# Minibinder replacements against an Acetoanaerobium DUF3783 protein

The target is a DUF3783 domain-containing protein from Acetoanaerobium.

Target sequence: MEKIILYGLNDERTKQIHELLNNHGFENIKFISNEMSNCITGFLHDLDGYTPDRKDGVKAPEIEFMMISGFDGERINQLVSAFKTNQIERPVTSALTPSNKDWIFADLVNEVYEEHLYMTSQMNNQK

Starting minibinder: SFAEEYEAAKGDPEKLQALVDKVLEDMAELRAKSQQPQTIDDMMDALRRALRSGNVLVIFNLIELYESFKARQ

In silico complex, binder last:
Amino acid sequence: MEKIILYGLNDERTKQIHELLNNHGFENIKFISNEMSNCITGFLHDLDGYTPDRKDGVKAPEIEFMMISGFDGERINQLVSAFKTNQIERPVTSALTPSNKDWIFADLVNEVYEEHLYMTSQMNNQK
Amino acid sequence: SFAEEYEAAKGDPEKLQALVDKVLEDMAELRAKSQQPQTIDDMMDALRRALRSGNVLVIFNLIELYESFKARQ
Repeated sequence: MEKIILYGLNDERTKQIHELLNNHGFENIKFISNEMSNCITGFLHDLDGYTPDRKDGVKAPEIEFMMISGFDGERINQLVSAFKTNQIERPVTSALTPSNKDWIFADLVNEVYEEHLYMTSQMNNQK
Repeated sequence: SFAEEYEAAKGDPEKLQALVDKVLEDMAELRAKSQQPQTIDDMMDALRRALRSGNVLVIFNLIELYESFKARQ
């Protein structure tokens, strides 16, 4: 089952992205608050065997983030294309994996954001 | 090319893991004879991190970055 988790969007971006996703056939969407960002990633994806455990004192950075699960390659391409063809900026994005399902979500958001910054820096240096 | 193999692998965690391992081996071979071994180390570290974090789109970009770098050696 396909699932999309969205974090860090303001009200305008939430409405814009929610409508974009629904209009392109992406319907299983869950919004995560900063308060919930110290939960285990697998719990937030509603995976079996995960409890609502939290890591005290941990919060995700205040950035836009999207996490996907249950997508094959074609569906990933369709998701990316929906943002691109409608000229809507896509949040920093990660896919659920056997490894990252056990991470604290806030740690994952921070890690994926750092990777985004690295790649942006490298692309600018290539030009 | 690795970038072409990525398209077949991106939605399949096992195939993606295998591809990244293959790219890392290629990077290690180039590193051994490169005049810029730290640049390759940084790309290897970034690629390992992206695989663990599920950053599937950055994996593609890192592979393209590496192939471009390799072509200029």

All structures and binding effects described here are computed by a model, not measured.

## Trial 1

Glu7Met + Asp42Pro + Leu65Phe is predicted to bind far more weakly than the starting design, which remains the parent. The binder's Leu65, in helix 4, packs against target Gln122 and Gln126, while the other two positions only graze the target. The variant cannot be placed reliably. Proline may disturb binder helix 3, but the effects cannot be separated.

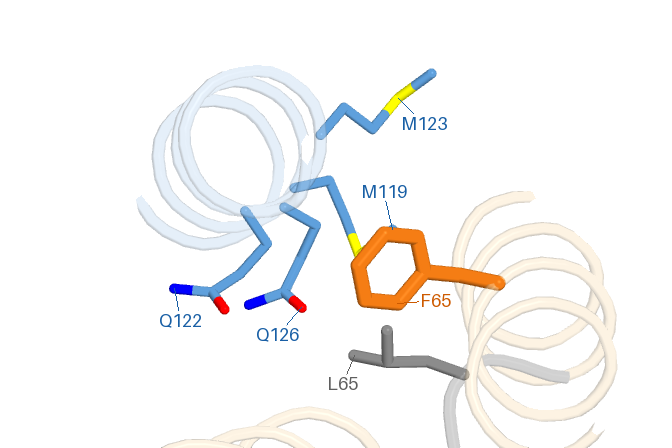
Leu65Phe with target Met119, Gln122, Met123 and Gln126; close-ups show old side chains in gray, new ones in orange and target residues in blue. Throughout, dashed lines are the polar contacts of just the one model drawn; some don't hold up in repeat predictions, and the text doesn't count them.

## Trial 2

Lys10Glu + Asp42Val + Val56Ile is much less likely to bind, by the model, and is dropped. In binder helix 1, Lys10 packs on target Gly73 and hydrogen-bonds to Asn77. The shorter, acidic glutamate does neither, which may outweigh the new packing of Ile56 on target Ala95.

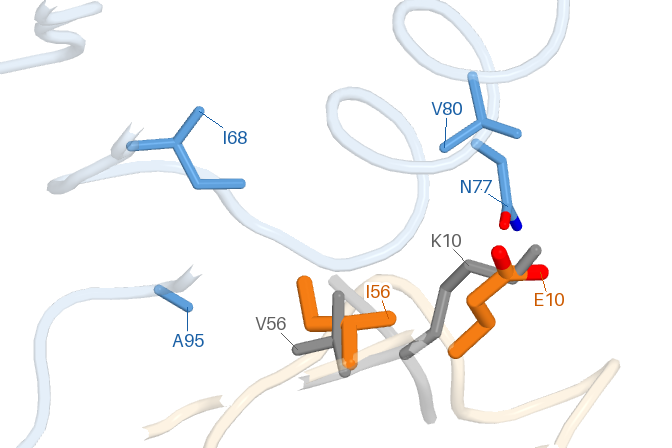
Lys10Glu and Val56Ile with target Asn77, Val80 and Ala95, the old binder overlaid on the new pose.

## Trial 3

Pro13Met + Ser68Tyr is predicted to bind worse, so the parent stays. Both larger side chains add packing, Met13 from helix 2 onto target Thr97 and Tyr68 from helix 4 onto target Gln126. These gains leave the decline unexplained.

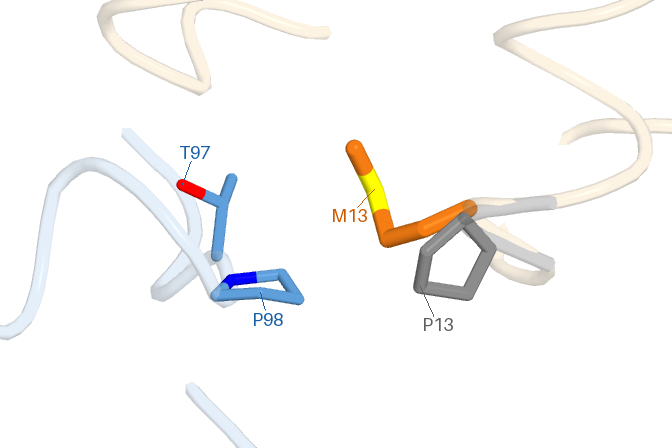
Pro13Met with target Thr97 and Pro98.

## Trial 4

Arg49Tyr + Leu57Met + Leu62Ala is predicted to destabilize the complex greatly and is discarded. No reliable pose emerges. In the parent, Leu57 and Leu62 pack on target Val80 and Met119, respectively, and Arg49 in helix 3 forms salt bridges with target Glu111 and Glu114. Tyrosine cannot supply that positive charge, a plausible cost.

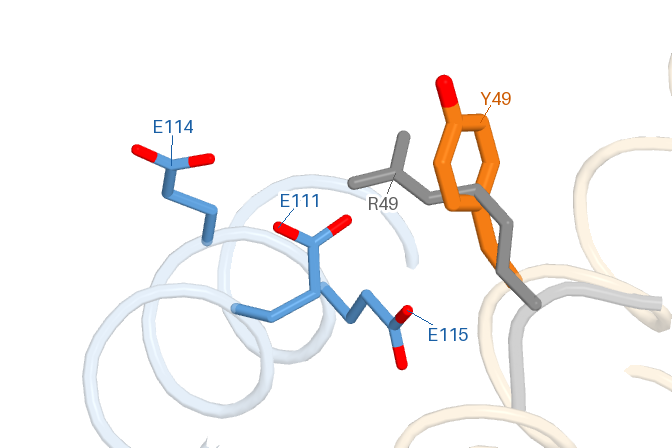
Arg49Tyr with target Glu111, Glu114 and Glu115.

## Trial 5

With Gly11His + Leu65His, the binder is predicted to bind far worse, and the parent is retained. The variant's placement is uncertain. The binder's Gly11 lies in a loop that skims target Phe71, Asp72, Gly73 and Ile76, perhaps with little room for a ring. His65 also puts a polar group where leucine packed.

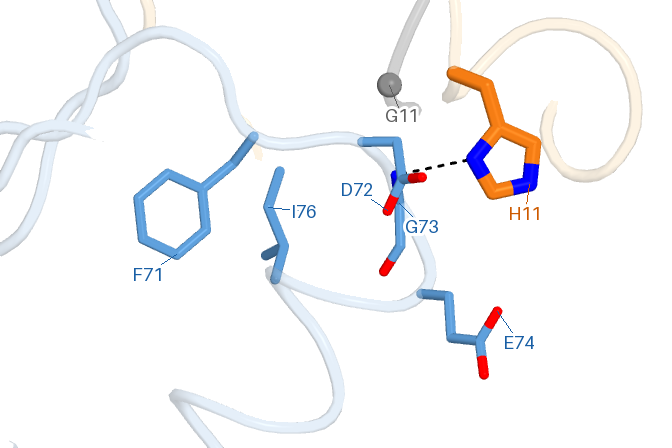
Gly11His with target Phe71, Asp72, Gly73 and Ile76.

## Trial 6

Asn55Leu + Leu62Val is predicted to bind much more weakly and is not kept. The binder's loop residue Asn55 hydrogen-bonds to target Glu115. Leucine packs on Ser94, Val112 and Glu115 instead, and binder Ser53 also loses its bond to Glu115. Arg49 switches a salt bridge from target Glu114 to Glu115, and Val62 falls away from target Met119. Covering a carboxylate while removing hydrogen-bond partners is probably costly.

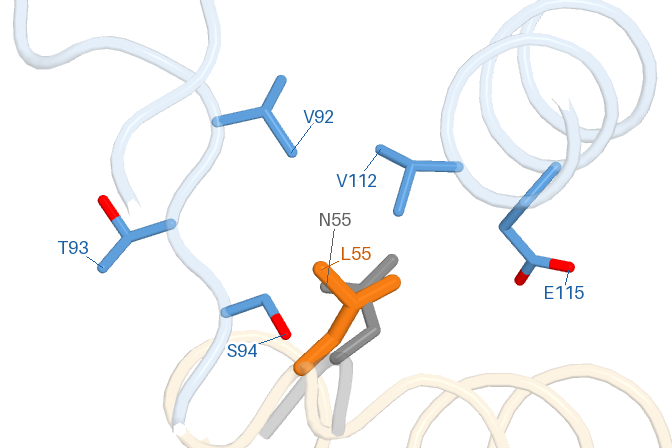
Asn55Leu with target Ser94, Val112 and Glu115.

## Trial 7

Tyr6Trp + Val56Ile + Asn61Asp is predicted to bind more tightly and becomes the parent. At the start of helix 4, Val56 only brushes target Ala95, whereas isoleucine, one carbon larger, packs on both Ile76 and Ala95. Asp61 packs on target Met123 as asparagine did, and neither ring at position 6 makes steady contact. Better hydrophobic filling may contribute, although Ile56 also appears in the unsuccessful trial 2.

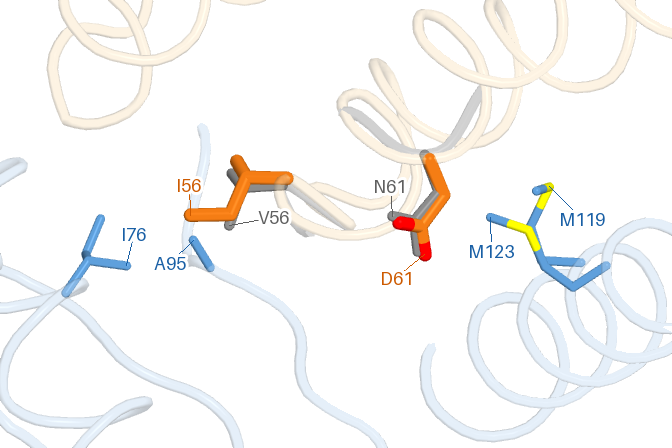
Asn61Asp and Val56Ile with target Ile76, Ala95, Met119 and Met123.

## Trial 8

Lys10Tyr + Pro13Leu + Asp61Tyr is far less likely to bind than the new parent, by the model, and is set aside. Tyr10 packs on target Ile76 and Asn77 but lacks lysine's hydrogen bond. Leu13 reaches target Thr97, and Tyr61 spreads across target Met119, Gln122 and Met123. Meanwhile binder Ile56, Leu57 and Leu62 lose packing, suggesting that the added bulk unseats helix 4.

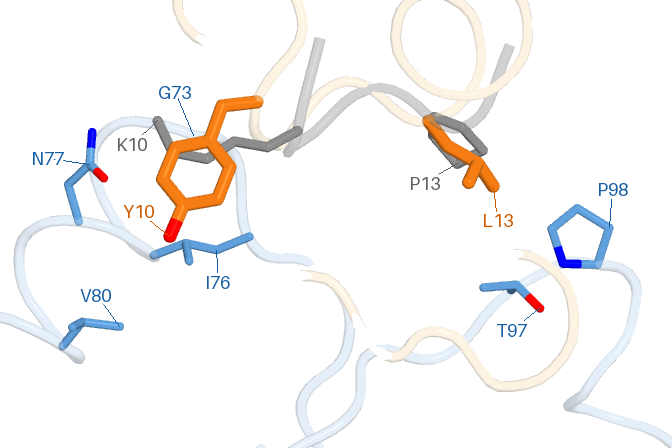
Lys10Tyr and Pro13Leu with target Gly73, Ile76, Asn77, Thr97 and Pro98.

## Trial 9

Asp42Ser + Ala50Gln + Asp61Asn is predicted to destabilize the complex severely, leaving the parent in place. The model finds no dependable pose. In binder helix 3, Asp42 and Ala50 lightly touch target Tyr118 and Glu115, respectively. The starting design accommodates Asn61, so suspicion falls more on the other replacements, with glutamine possibly crowding the interface.

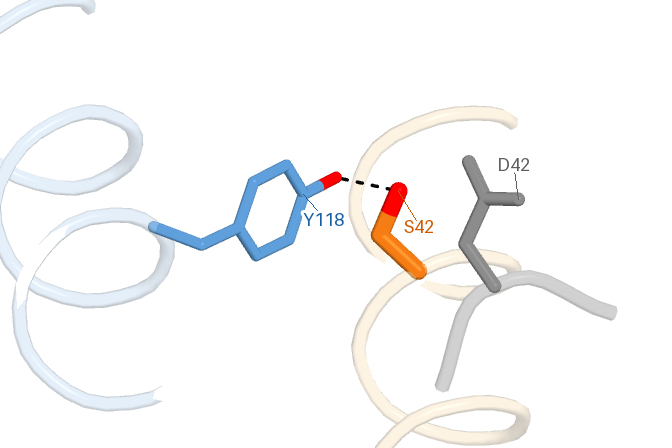
Asp42Ser with target Tyr118.

## Trial 10

Val58Arg + Ser68Glu is predicted to bind far worse and is abandoned. In the parent's helix 4, Val58 packs on target Met119 and Ser68 hydrogen-bonds to target Gln126. The variant has no trustworthy pose, but a long, charged arginine seems ill suited to a compact site against methionine.

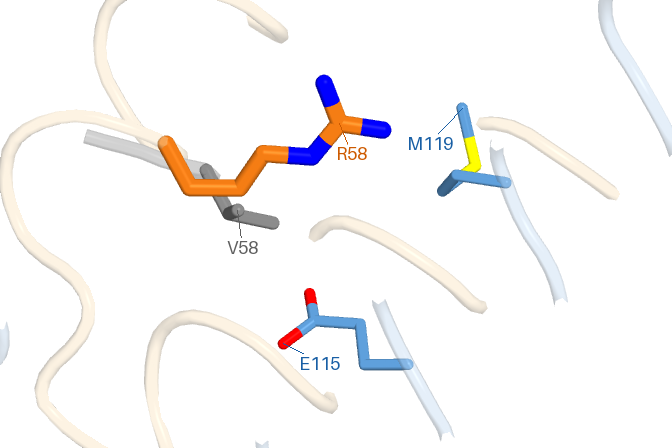
Val58Arg with target Glu115 and Met119.

## Trial 11

For Ala50Tyr + Leu62Phe, the model predicts much weaker binding, and the parent stands. Tyr50 only grazes target Ala95 and Thr97, and Phe62 loses leucine's packing on target Met119. The binder shifts, bringing its Trp6 and Glu7 against target Gly73 while Lys10 loses its packing and hydrogen bond. The new rings may not fit the original arrangement.

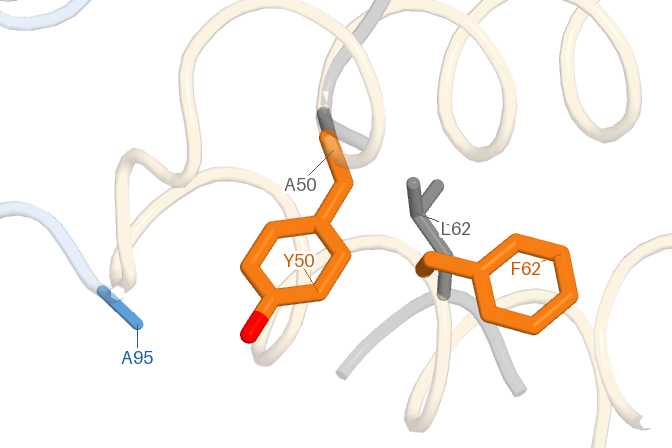
Leu62Phe and Ala50Tyr with target Ala95, the old binder overlaid on the new pose.

## Trial 12

Lys10Arg + Ser53Tyr is much less likely to bind, by the model, and is not adopted. Its pose is unresolved. At the end of binder helix 3, Ser53 makes backbone hydrogen bonds with target Ser94 and Asn100 and also bonds to Glu115. Tyrosine may be too large for this close approach. Arg10 keeps the charge, but may not reproduce lysine's fit at target Asn77.

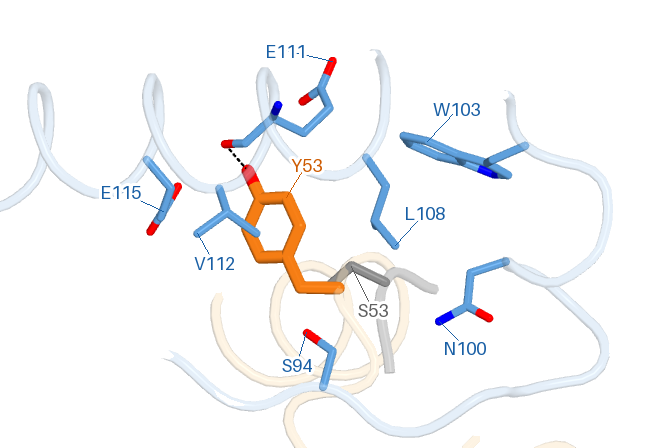
Ser53Tyr with target Ser94, Asn100, Trp103 and Glu115.

## Trial 13

Val58Ala + Asp61Asn + Leu65Val is predicted to bind far more weakly, so the parent is unchanged. Ala58 and Asn61 retain only slight contact with target Met119 and, for Asn61, Met123. Val65 no longer packs on target Gln122 or Gln126, and binder Leu57 loses target Val80. The shortened side chains probably leave helix 4 underpacked.

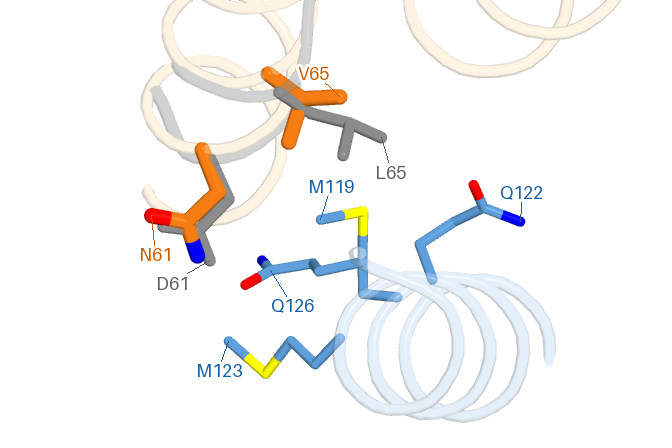
Leu65Val and Asp61Asn with target Met119, Gln122, Met123 and Gln126.

## Trial 14

Gly11Tyr + Val58Tyr is predicted to destabilize the complex greatly and goes no further. Tyr58 packs on target Glu115 and Met119 and hydrogen-bonds to their backbone. Tyr11 merely brushes target Gly73 and Asn77, while neighboring Lys10 loses its packing on target Ile76. A disturbed loop could offset the gains, but the contacts do not clearly explain so large a decline.

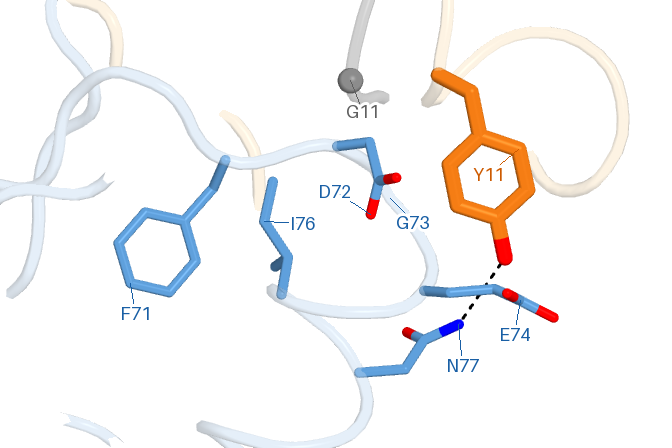
Gly11Tyr with target Phe71, Asp72, Gly73, Ile76 and Asn77.

## Trial 15

With Ser53Gly + Val58Ala, the design is predicted to bind much worse, and the parent is kept. Gly53 preserves the backbone hydrogen bonds but has no hydroxyl for target Glu115, and Ala58 hardly reaches target Met119. Binder Lys10 and Ile56 also lose some packing. New contacts from binder Arg52 to target Trp103 and Glu111 apparently do not compensate.

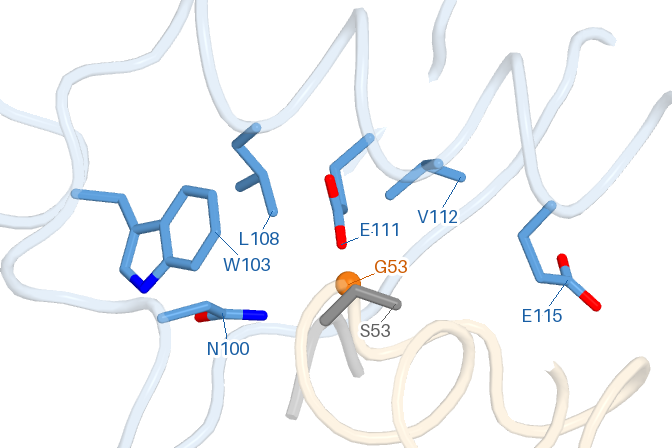
Ser53Gly with target Asn100, Trp103, Glu111 and Glu115.

## Trial 16

Gly11Val + Val58Ala is far less likely to bind, by the model, and is rejected. Val11 makes only glancing contact with target Phe71, Asp72 and Gly73, and Ala58 again gives up packing on target Met119. That recurring loss is a plausible cause, though branched valine may also strain a loop that suits glycine.

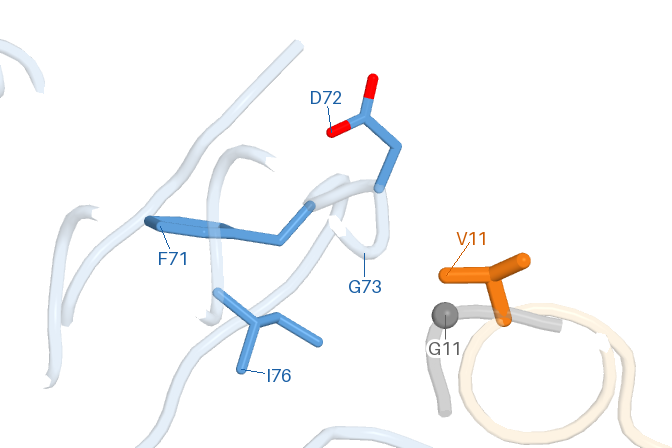
Gly11Val with target Phe71, Asp72, Gly73 and Ile76.

## Trial 17

Leu57Phe + Leu62Ala is predicted to bind better and becomes the parent. In helix 4, Phe57 keeps leucine's packing on target Val80 and extends to Arg90 and Thr93, while Ala62 nearly withdraws from target Met119. Binder Asp61 now packs on Met119, Val58 adds packing on target Glu115, and Asn55 gains a hydrogen bond to the backbone of target Val112. The Ser53 bond to target Ser94 and Ile56 packing on target Ala95 are lost. The broad ring plausibly covers more surface while alanine lets the helix settle, but neither is tested alone.

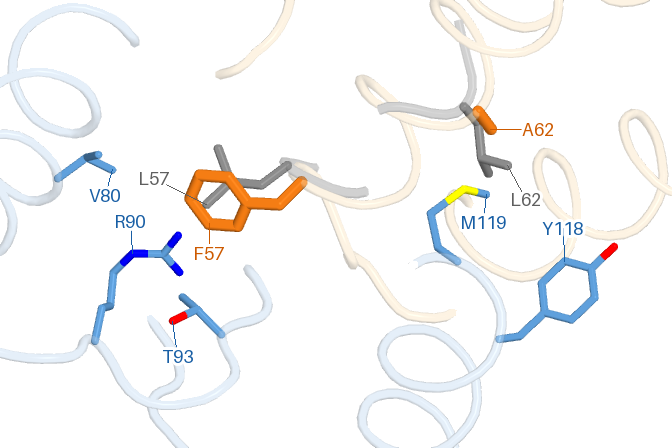
Leu57Phe and Leu62Ala with target Val80, Arg90, Thr93, Tyr118 and Met119.

## Trial 18

Ala50Lys + Leu51Asn is predicted to bind far more weakly than this parent and is dropped. These helix 3 positions lightly touch target Glu115 and Thr97, respectively, and the variant yields no reliable pose. Like glutamine and tyrosine, lysine may be too large at position 50, despite the nearby negative charge. Losing leucine could also loosen the binder's fold.

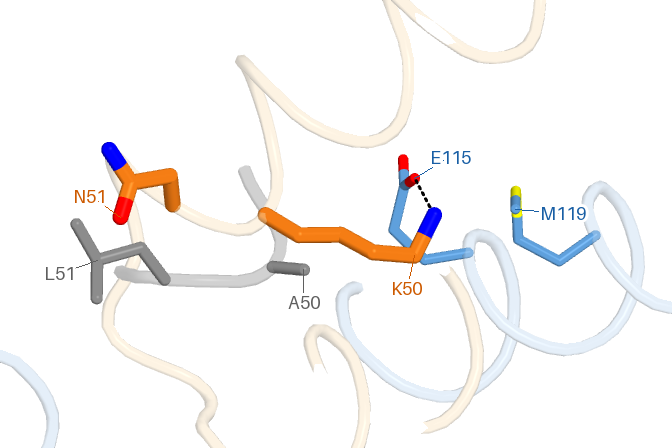
Ala50Lys and Leu51Asn with target Glu115 and Met119.

## Trial 19

Glu7Gln + Pro13Ile + Ala46Leu is predicted to destabilize the complex, and the parent stays. Leu46 packs on target Tyr118 as alanine did, and Ile13 only brushes target Leu96 and Thr97. Gln7 loses glutamate's hydrogen bond to target Asn77. So does binder Lys10, although it gains a backbone bond with target Gly73. Leaving Asn77 without these partners may account for the decline.

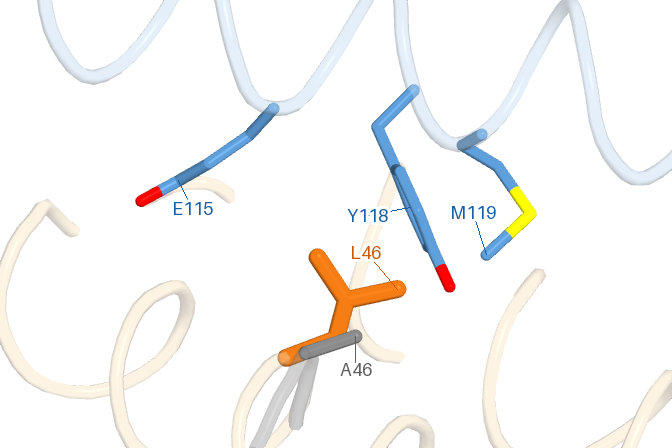
Ala46Leu with target Glu115, Tyr118 and Met119.

## What the predictions favor

The best design comes from trial 17 and carries Tyr6Trp + Val56Ile + Leu57Phe + Asn61Asp + Leu62Ala. It is predicted to bind far more tightly than the starting design, with a confidently modelled interface.

Final minibinder: SFAEEWEAAKGDPEKLQALVDKVLEDMAELRAKSQQPQTIDDMMDALRRALRSGNIFVIFDAIELYESFKARQ

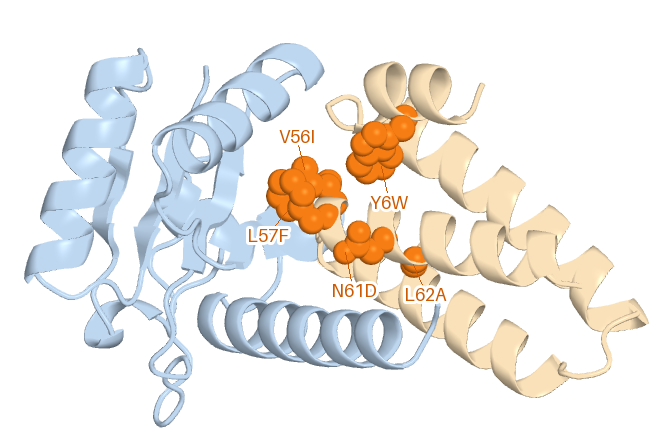
The whole final complex, with the target pale blue, the binder pale orange and side chains that differ from the start as orange spheres.

Every trial combines replacements, so preferences at single positions are inferences. Along binder helix 4, the predictions favor well-fitted hydrophobic groups: Ile56 on target Ile76, aromatic Phe57 on Val80, Arg90 and Thr93, compact Val58 on Glu115 and Met119, and Leu65 on Met123 and Gln126. Asp61 also rests on target Met119, and small Ala62 is acceptable alongside Phe57.

The target's acidic patch favors a positive charge and small hydrogen-bond donors, with binder Arg49 pairing with Glu111 and Glu114, and binder Ser53 and Asn55 bonding to Glu115. The binder's backbone at Ser53 and Gly54 bonds to target Asn100 and Ala95, respectively. On either flank, binder Glu7 and Lys10 provide polar partners for target Asn77, and binder Ala46 packs on target Tyr118.

The predictions disfavor designs that enlarge the binder's Gly11 or Ala50, replace Pro13, Val58 or Leu65 with the residues tried, or remove the polar partners of target Asn77 and Glu115. Extra bulk appears useful only where it leaves the surrounding packing and hydrogen bonds largely intact.